Scientist: The target is a PIN domain-containing protein from Actinomycetota, and the binder is a nanobody.

Target sequence: MRGQEAEPRVLLSVVLSDANILFPRVLRDYVLYAMAHQLIRVSWSREILHEAVEHLIDKVEGFDDAAGERLVRAMNGTFPHSQVDLTAEAMAAVADFTLIDEDDRHVIAAAVAADATILCSDDRKGFPPEVMEALGIEWVTSDAMLCTLVEEAPETMLKVHRSAVSRLRGATDASTIAALRGAKAERTADLMEILLQQS

Starting nanobody: QLQLQESGPGLVKPSETLSLTCTVSGGSISKKFGNWGWIRQPPGKGLEWIGHIYYSGYAVYEPSLENRVTISVDTSKNQFSLKLSSVTAADTAVYYCARIRYKRRIDHRGQGTLVTVSS

Co-folded model of the target and the binder:
């Protein structure tokens, strides 16, 4: 057992996930299955989860409050240490920064509360570089983060993809790759498509 | 069906506190996803977001109003409220309570109540 194939990237970073990473099914599945395979540690707040569920209720036909409650229960049940609270200390740490959108302040506070080094969000305007640098947090998009995981742990990310397909009724490799592109994870989709052709 | 209804005084004197209550019916405020909040429309102007509160108790306010505004929830009465202190004539508006979703989209709104700030 040895100098052996290293296991996939162990939790080297704590990632705080914004709601826009969690409401598209394909992004959520990739991120959560990557966490289940211990490639990353992902955190969220109650407010972030509720925002993701509210968007699902609003945009996905047939997704109702009961489905939202089941999703929240499943995520927190499977990953019981991922939810962080917006503590007074975390809120104080972010209170004096100038933001473009006040609705993003709680996301930054959640990242502080989680001791995250990465904030993953597809909202380019919500997280000014000077604020992120001052807090020691790197902002990344879903595509950038997932690409890094595919490049560093391709065999594990194939398992992640297969879980996403098998756990969604009617999903195929092709439809899952298309969903990644629809969610703007286009380089990730290209890399996964190549990996799938080689398997 | 979820319905929201504003109540409170329609006339407030300058420097006093504007206080409104929103009563929610057709569903429990604690069992519905969504944030509970207030918007207003001053005469001849567009809608202005005042703030909203998450089920968790976390509240977000318009920065220019932050020092004067409090939104709170009373789950036992299925209500939430607005208090705006130190009002001036600039606070005269139609006030609406609302369920506020992701990106401040409003999916349910009350009929609105005019509050006039006047001596």
């Amino acid at each position: 057992m040895r100098g052996q194939e290293a296991e996939p990237r162990v939790l080297l970073s704590v990632v705080l996930s914004d709601a826009n990473i969690l409401f598209p099914r394909v992004l959520r599945d990739y991120v959560l299955y990557a966490m289940a395979h211990q490639l990353i540690r992902v955190s969220w707040s109650r407010e972030i989860l509720h925002e993701a569920v509210e968007h699902l209720i609003d945009k996905v036909e047939g997704f109702d409050d009961a489905a939202g409650e089941r999703l929240v229960r499943a995520m927190n049940g499977t990953f019981p240490h991922s939810q962080v609270d917006l503590t007074a200390e975390a809120m104080a740490a972010v209170a004096d920064f100038t933001l473009i959108d006040e609705d993003d302040r709680h996301v930054i506070a959640a990242a502080v509360a989680a001791d995250a080094t990465i904030l993953c969000s597809d909202d380019r305007k919500g997280f000014p570089p000077e604020v992120m640098e001052a807090l020691g947090i790197e902002w990344v998009t879903s595509d950038a983060m997932l690409c890094t995981l595919v490049e560093e742990a391709p065999e594990t990310m194939l398992k992640v993809h297969r879980s996403a397909v098998s756990r969604l009724r009617g999903a195929t490799d092709a439809s899952t790759i298309a969903a990644l592109r629809g969610a703007k994870a286009e380089r990730t989709a290209d890399l996964m498509e190549i990996l799938l052709q080689q398997s | 069906q979820l319905q929201l209804q504003e109540s409170g005084p329609g006339l407030v004197k300058p420097s006093e506190t504007l206080s409104l209550t929103c009563t929610v019916s057709g569903g429990s405020i604690s069992k519905k996803f969504g944030n509970w909040g207030w918007i207003r429309q001053p005469p001849g102007k567009g809608l202005e977001w005042i703030g909203h509160i998450y089920y968790s108790g976390y509240a977000v306010y318009e920065p220019s109003l932050e020092n004067r505004v409090t939104i709170s929830v009373d789950t036992s009465k299925n209500q939430f409220s607005l208090k705006l202190s130190s009002v001036t004539a600039a606070d005269t508006a139609v006030y609406y309570c609302a369920r506020i979703r992701y990106k401040r989209r409003i999916d349910h709104r009350g009929q609105g109540t005019l509050v006039t700030v006047s001596s």

What is the site like?

Colleague: It is mostly helical and rich in acidic residues, including E47, E51, E54, D65 and D103. Numbering runs sequentially along each chain, without an antibody scheme. All structures and outcomes here are computed predictions, untested by experiment.

Scientist: Each variant is compared with the parent sequence, the best design so far. Take Y to K at position 54, in CDR2. Y54 rests against target E47 and E51 and hydrogen-bonds to E51 and H106. Does binding get worse or better?

Colleague: Far worse, the model predicts. No reliable pose emerges, so the cause is unclear, but positive charge alone apparently cannot replace this tyrosine.

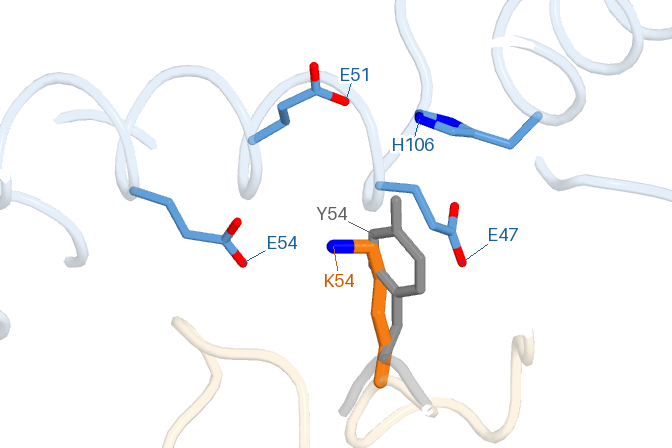
Y to K at position 54, with the old side chain gray, the new one orange, and target E47, E51, E54 and H106 blue. Only one of the repeated predictions is pictured each time, with dashes for its possible hydrogen bonds; the description keeps to bonds found in a majority of the models.

Scientist: In CDR3, Y102 lies against target E51 and H55. How would you categorise Y to W at position 102?

Colleague: Strongly affinity-reducing, by prediction. Tryptophan only grazes target E54 and H55, suggesting that the larger ring fits poorly.

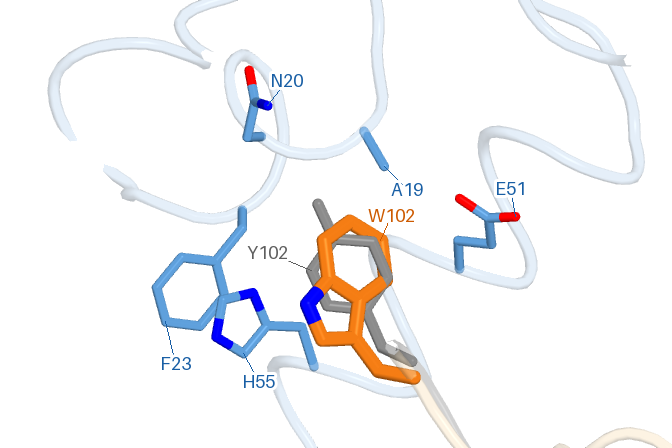
Y to W at position 102, with target A19, F23, E51 and H55.

Scientist: Binder V60 sits against target E102. Does V to S at position 60 reduce binding?

Colleague: No, predicted binding increases, and S60 enters the parent sequence. Serine hardly reaches target E102 and D103. A small polar group may suit these acids better than a hydrophobic one.

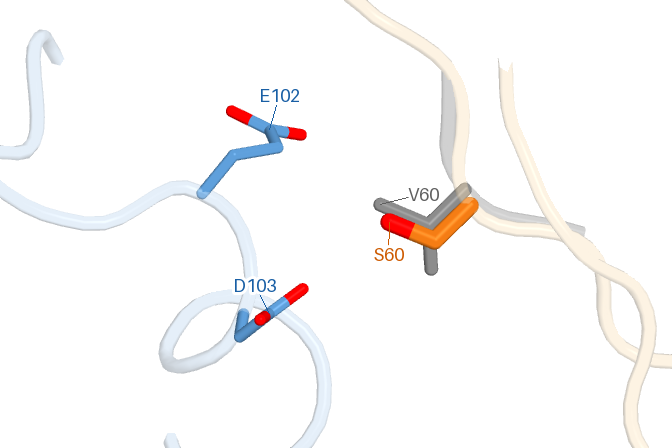
V to S at position 60, with target E102 and D103.

Scientist: Binder S56 hydrogen-bonds to target E47. Is binding worse or better with S to N at position 56?

Colleague: Much worse, in the prediction, with no dependable pose. Asparagine can also hydrogen-bond, so its extra size may be the problem.

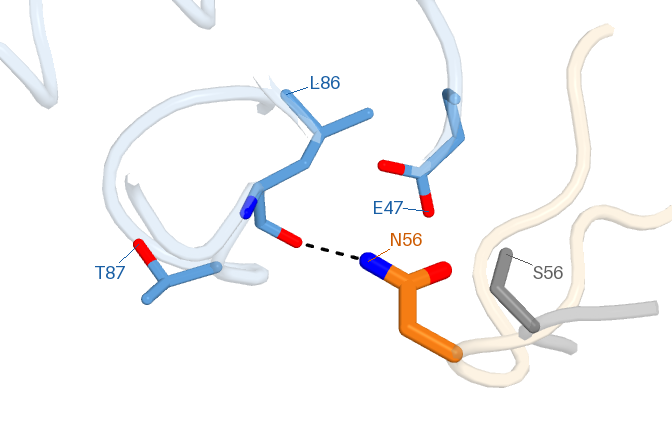
S to N at position 56, with target E47, L86 and T87.

Scientist: In CDR1, K32 forms a salt bridge with target E69 and a backbone hydrogen bond with H50. Categorise K to Y at position 32.

Colleague: Affinity-reducing, as modelled. Tyrosine leans on target V72 instead, which probably fails to repay the lost charge pair and hydrogen bond.

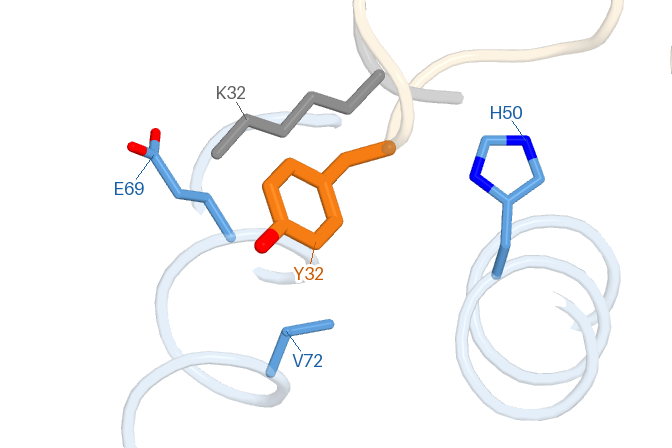
K to Y at position 32, with target H50, E69 and V72.

Scientist: One variant combines K to G at position 31 with Y to V at position 58. K31 just brushes target D65, while Y58 covers target E47, L86, M91 and H106. Does the pair reduce binding?

Colleague: Yes, predicted binding falls sharply. G31 grazes target E69, and V58 retains only E47 and L86. Losing the ring's reach may matter, as may glycine's flexibility, but the effects cannot be separated.

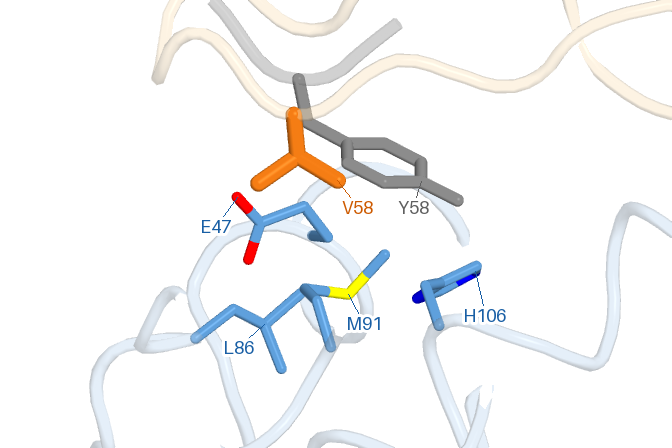
Y to V at position 58, with target E47, L86, M91 and H106.

Scientist: In the parent sequence, Y54 contacts target E47, H50 and E51, hydrogen-bonding to E51. Is binding worse or better with Y to Q at position 54?

Colleague: Most likely neither, by the model, so Y54 stays. Glutamine keeps the E47 and H50 contacts but loses E51. Binder R99 and R101 gain salt bridges to target D65, which may compensate.

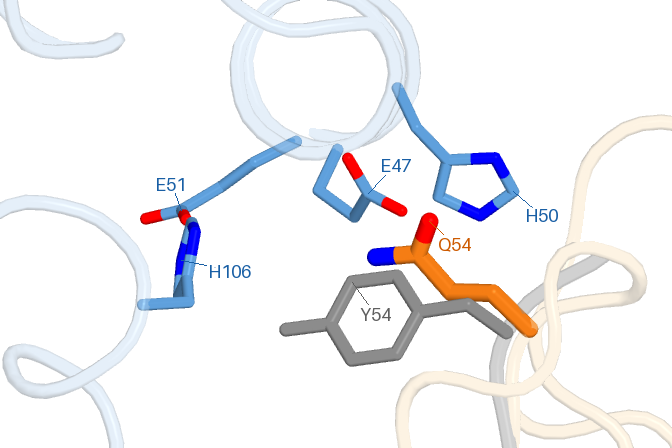
Y to Q at position 54, with target E47, H50, E51 and H106.

Scientist: With that same tyrosine and its contacts as the reference, categorise Y to H at position 54.

Colleague: Strongly affinity-reducing, the model suggests, and it finds no convincing pose. A ring alone seems insufficient. The contacts do not explain why glutamine is tolerated when histidine and lysine are not.

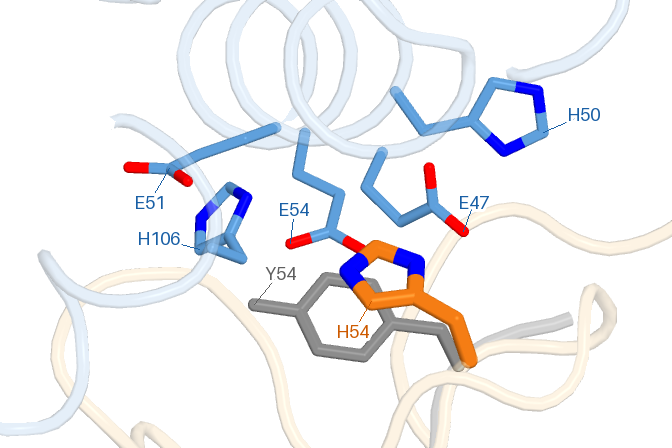
Y to H at position 54, with target E47, H50, E51 and H106.

Scientist: Binder K31 makes only glancing contact with target D65. Does K to S at position 31 reduce binding?

Colleague: No, it is expected to increase it, and the parent sequence takes S31. Serine hydrogen-bonds to D65, plausibly supplying a defined contact that the flexible lysine lacks.

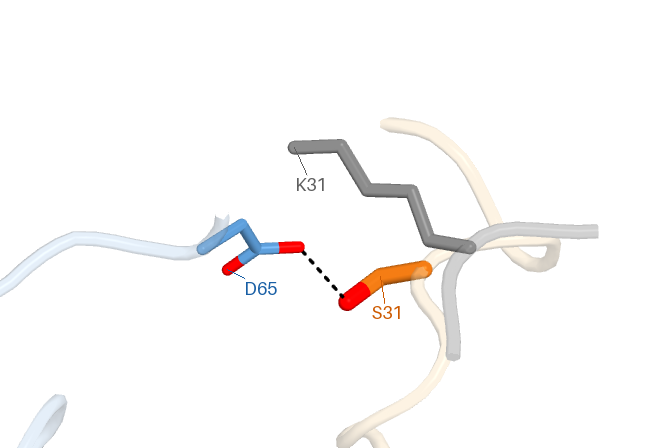
K to S at position 31, with target D65.

Scientist: Now pair S to R at position 31 with R to Y at position 101. S31 has that bond to D65, and R101 forms salt bridges with target E54 and D58. Worse or better?

Colleague: Better, by prediction, and both mutations carry forward. R31 forms a salt bridge with target D65, while Y101 lies against E54 and D58 without pairing charges. Binder G34 also gains a backbone hydrogen bond to E54. These gains may outweigh the lost bridges, but neither mutation can be credited alone.

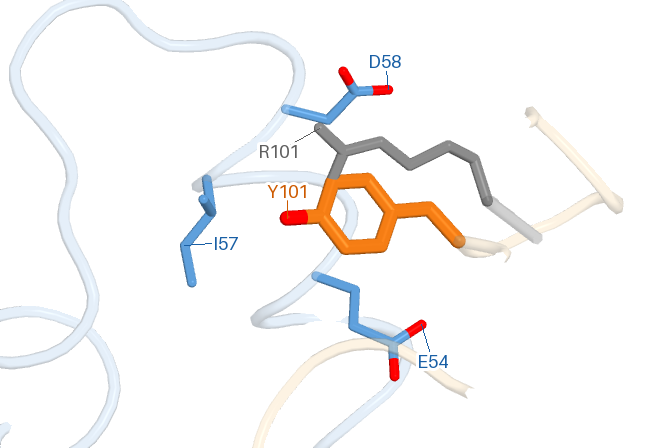
R to Y at position 101, with target E54, I57 and D58.

Scientist: Binder N35 scarcely meets target E54. Categorise N to F at position 35.

Colleague: Predicted to be severely affinity-reducing, with no trustworthy pose. So faint a contact cannot explain that. Perhaps the bulky ring crowds the neighbouring binder loops.

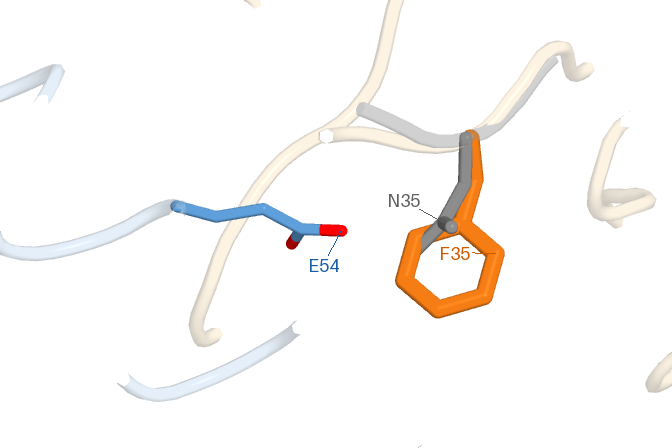
N to F at position 35, laid onto the parent sequence's pose, with target E54.

Scientist: Consider K to Y at position 32 together with Y to F at position 58. K32 engages target H50 and E69, and Y58 still covers E47, L86, M91 and H106. Does this reduce binding?

Colleague: Yes, computed binding drops. Y32 only skims target D65, and F58 shifts to T87, A88 and M91. Binder R31 loses its salt bridge, and Y54 loses target E51. The mutation at 32 is unfavourable alone in an earlier parent sequence, so the cost of removing Y58's hydroxyl remains uncertain.

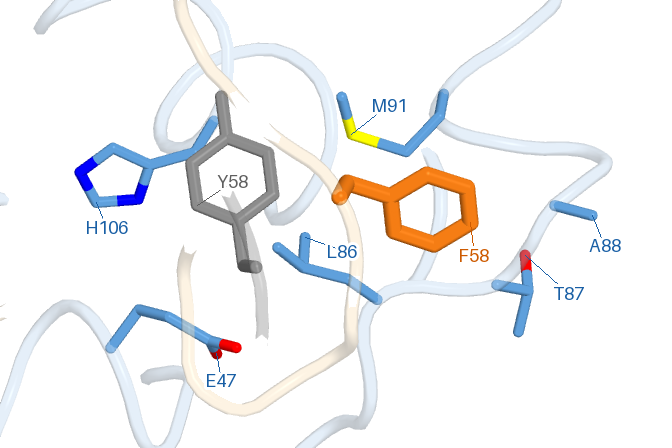
Y to F at position 58, with target E47, L86, T87, A88, M91 and H106.

Scientist: Binder R104 forms salt bridges with target D101 and D103. Is binding worse or better with R to K at position 104?

Colleague: Neither, as far as the prediction goes, and R104 stays. Lysine keeps both bridges, suggesting that positive charge matters more here than arginine's particular shape.

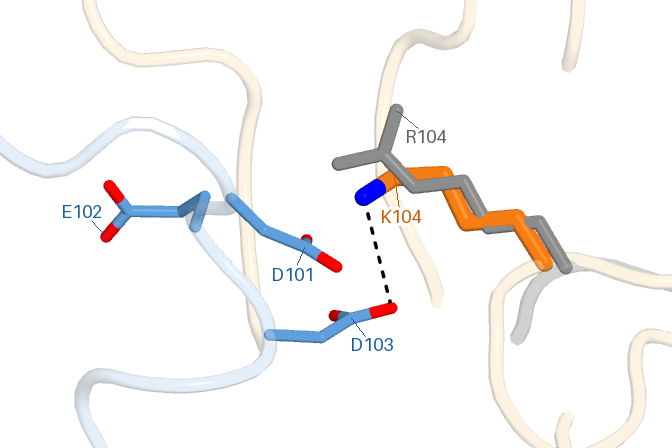
R to K at position 104, with target D101, E102 and D103.

Scientist: Binder S60 lies just within reach of target E102 and D103. Categorise S to R at position 60.

Colleague: Strongly affinity-reducing, as computed. Yet arginine forms a salt bridge with target D103, hydrogen-bonds to the E102 backbone and presses against H106. Binder Y54 loses its hydrogen bond to H106, so crowding may outweigh those gains. That would fit serine also faring better than valine.

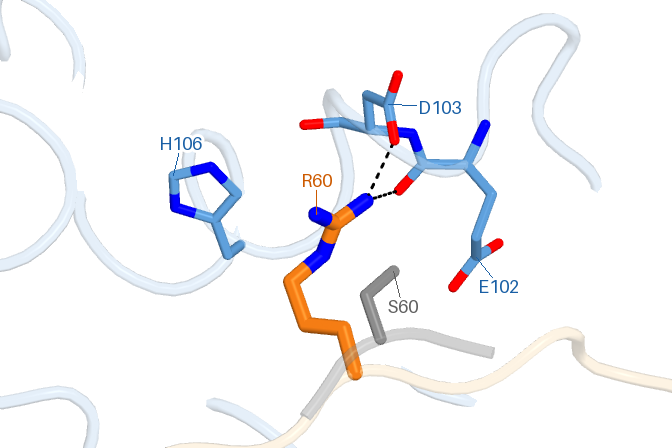
S to R at position 60, with target E102, D103 and H106.

Scientist: Binder F33 nestles among target H50, V53, I57, D65, G68 and E69. Does F to Y at position 33 reduce binding?

Colleague: No, predicted binding holds, and the parent sequence keeps F33. Tyrosine fills much the same space and hydrogen-bonds to target E69, while binder Y54 loses its bond to target H106. The shared ring probably does most of the work.

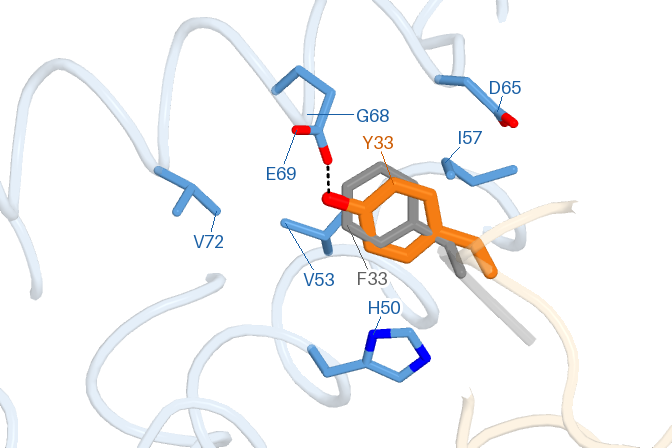
F to Y at position 33, with target H50, V53, I57, D65 and E69.

Scientist: Binder Y102 now contacts target A19, F23, E51 and H55, with a backbone hydrogen bond to E54. Is binding worse or better with Y to Q at position 102?

Colleague: Far worse, the model indicates. Glutamine keeps the backbone bond and hydrogen-bonds to H55, but the ring's packing disappears. Since tryptophan also fares badly, this spot seems to need a ring of tyrosine's size.

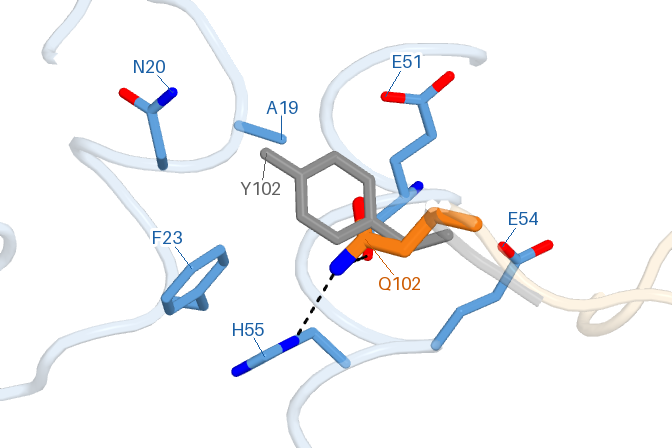
Y to Q at position 102, with target A19, F23, E51, E54 and H55.

Scientist: Which design comes out best overall?

Colleague: The one carrying K to R at position 31, V to S at position 60 and R to Y at position 101. It is predicted to bind far better than the start, with a confidently modelled interface.

Final sequence: QLQLQESGPGLVKPSETLSLTCTVSGGSISRKFGNWGWIRQPPGKGLEWIGHIYYSGYASYEPSLENRVTISVDTSKNQFSLKLSSVTAADTAVYYCARIYYKRRIDHRGQGTLVTVSS

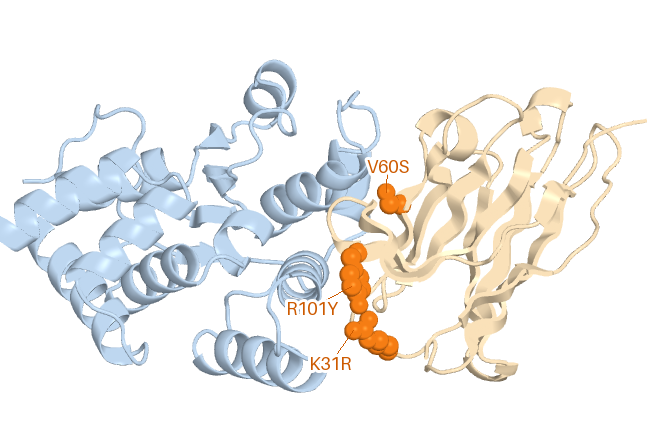
The whole final complex, with the target pale blue, the binder pale orange and side chains that differ from the start as orange spheres.

Scientist: What does this target want from a binder?

Colleague: The predictions favour aromatic rings against its helices, at binder positions 33, 54, 58 and 102. Position 33 accepts F or Y, position 54 tolerates Q, and position 102 prefers Y. They also favour positive side chains facing particular target acids: R31 at D65, K32 at E69, K103 at D101 and D123, R or K at position 104 by D101 and D103, and R105 at D58. R31 and Y101 are supported only as a pair. Small polar serines suit positions 56 and 60.

They argue against bulk at binder positions 35 and 60, K or H at 54, N at 56, Y at 32, and W or Q at 102. Even on this acidic surface, added positive charge appears to help only where the side chain fits.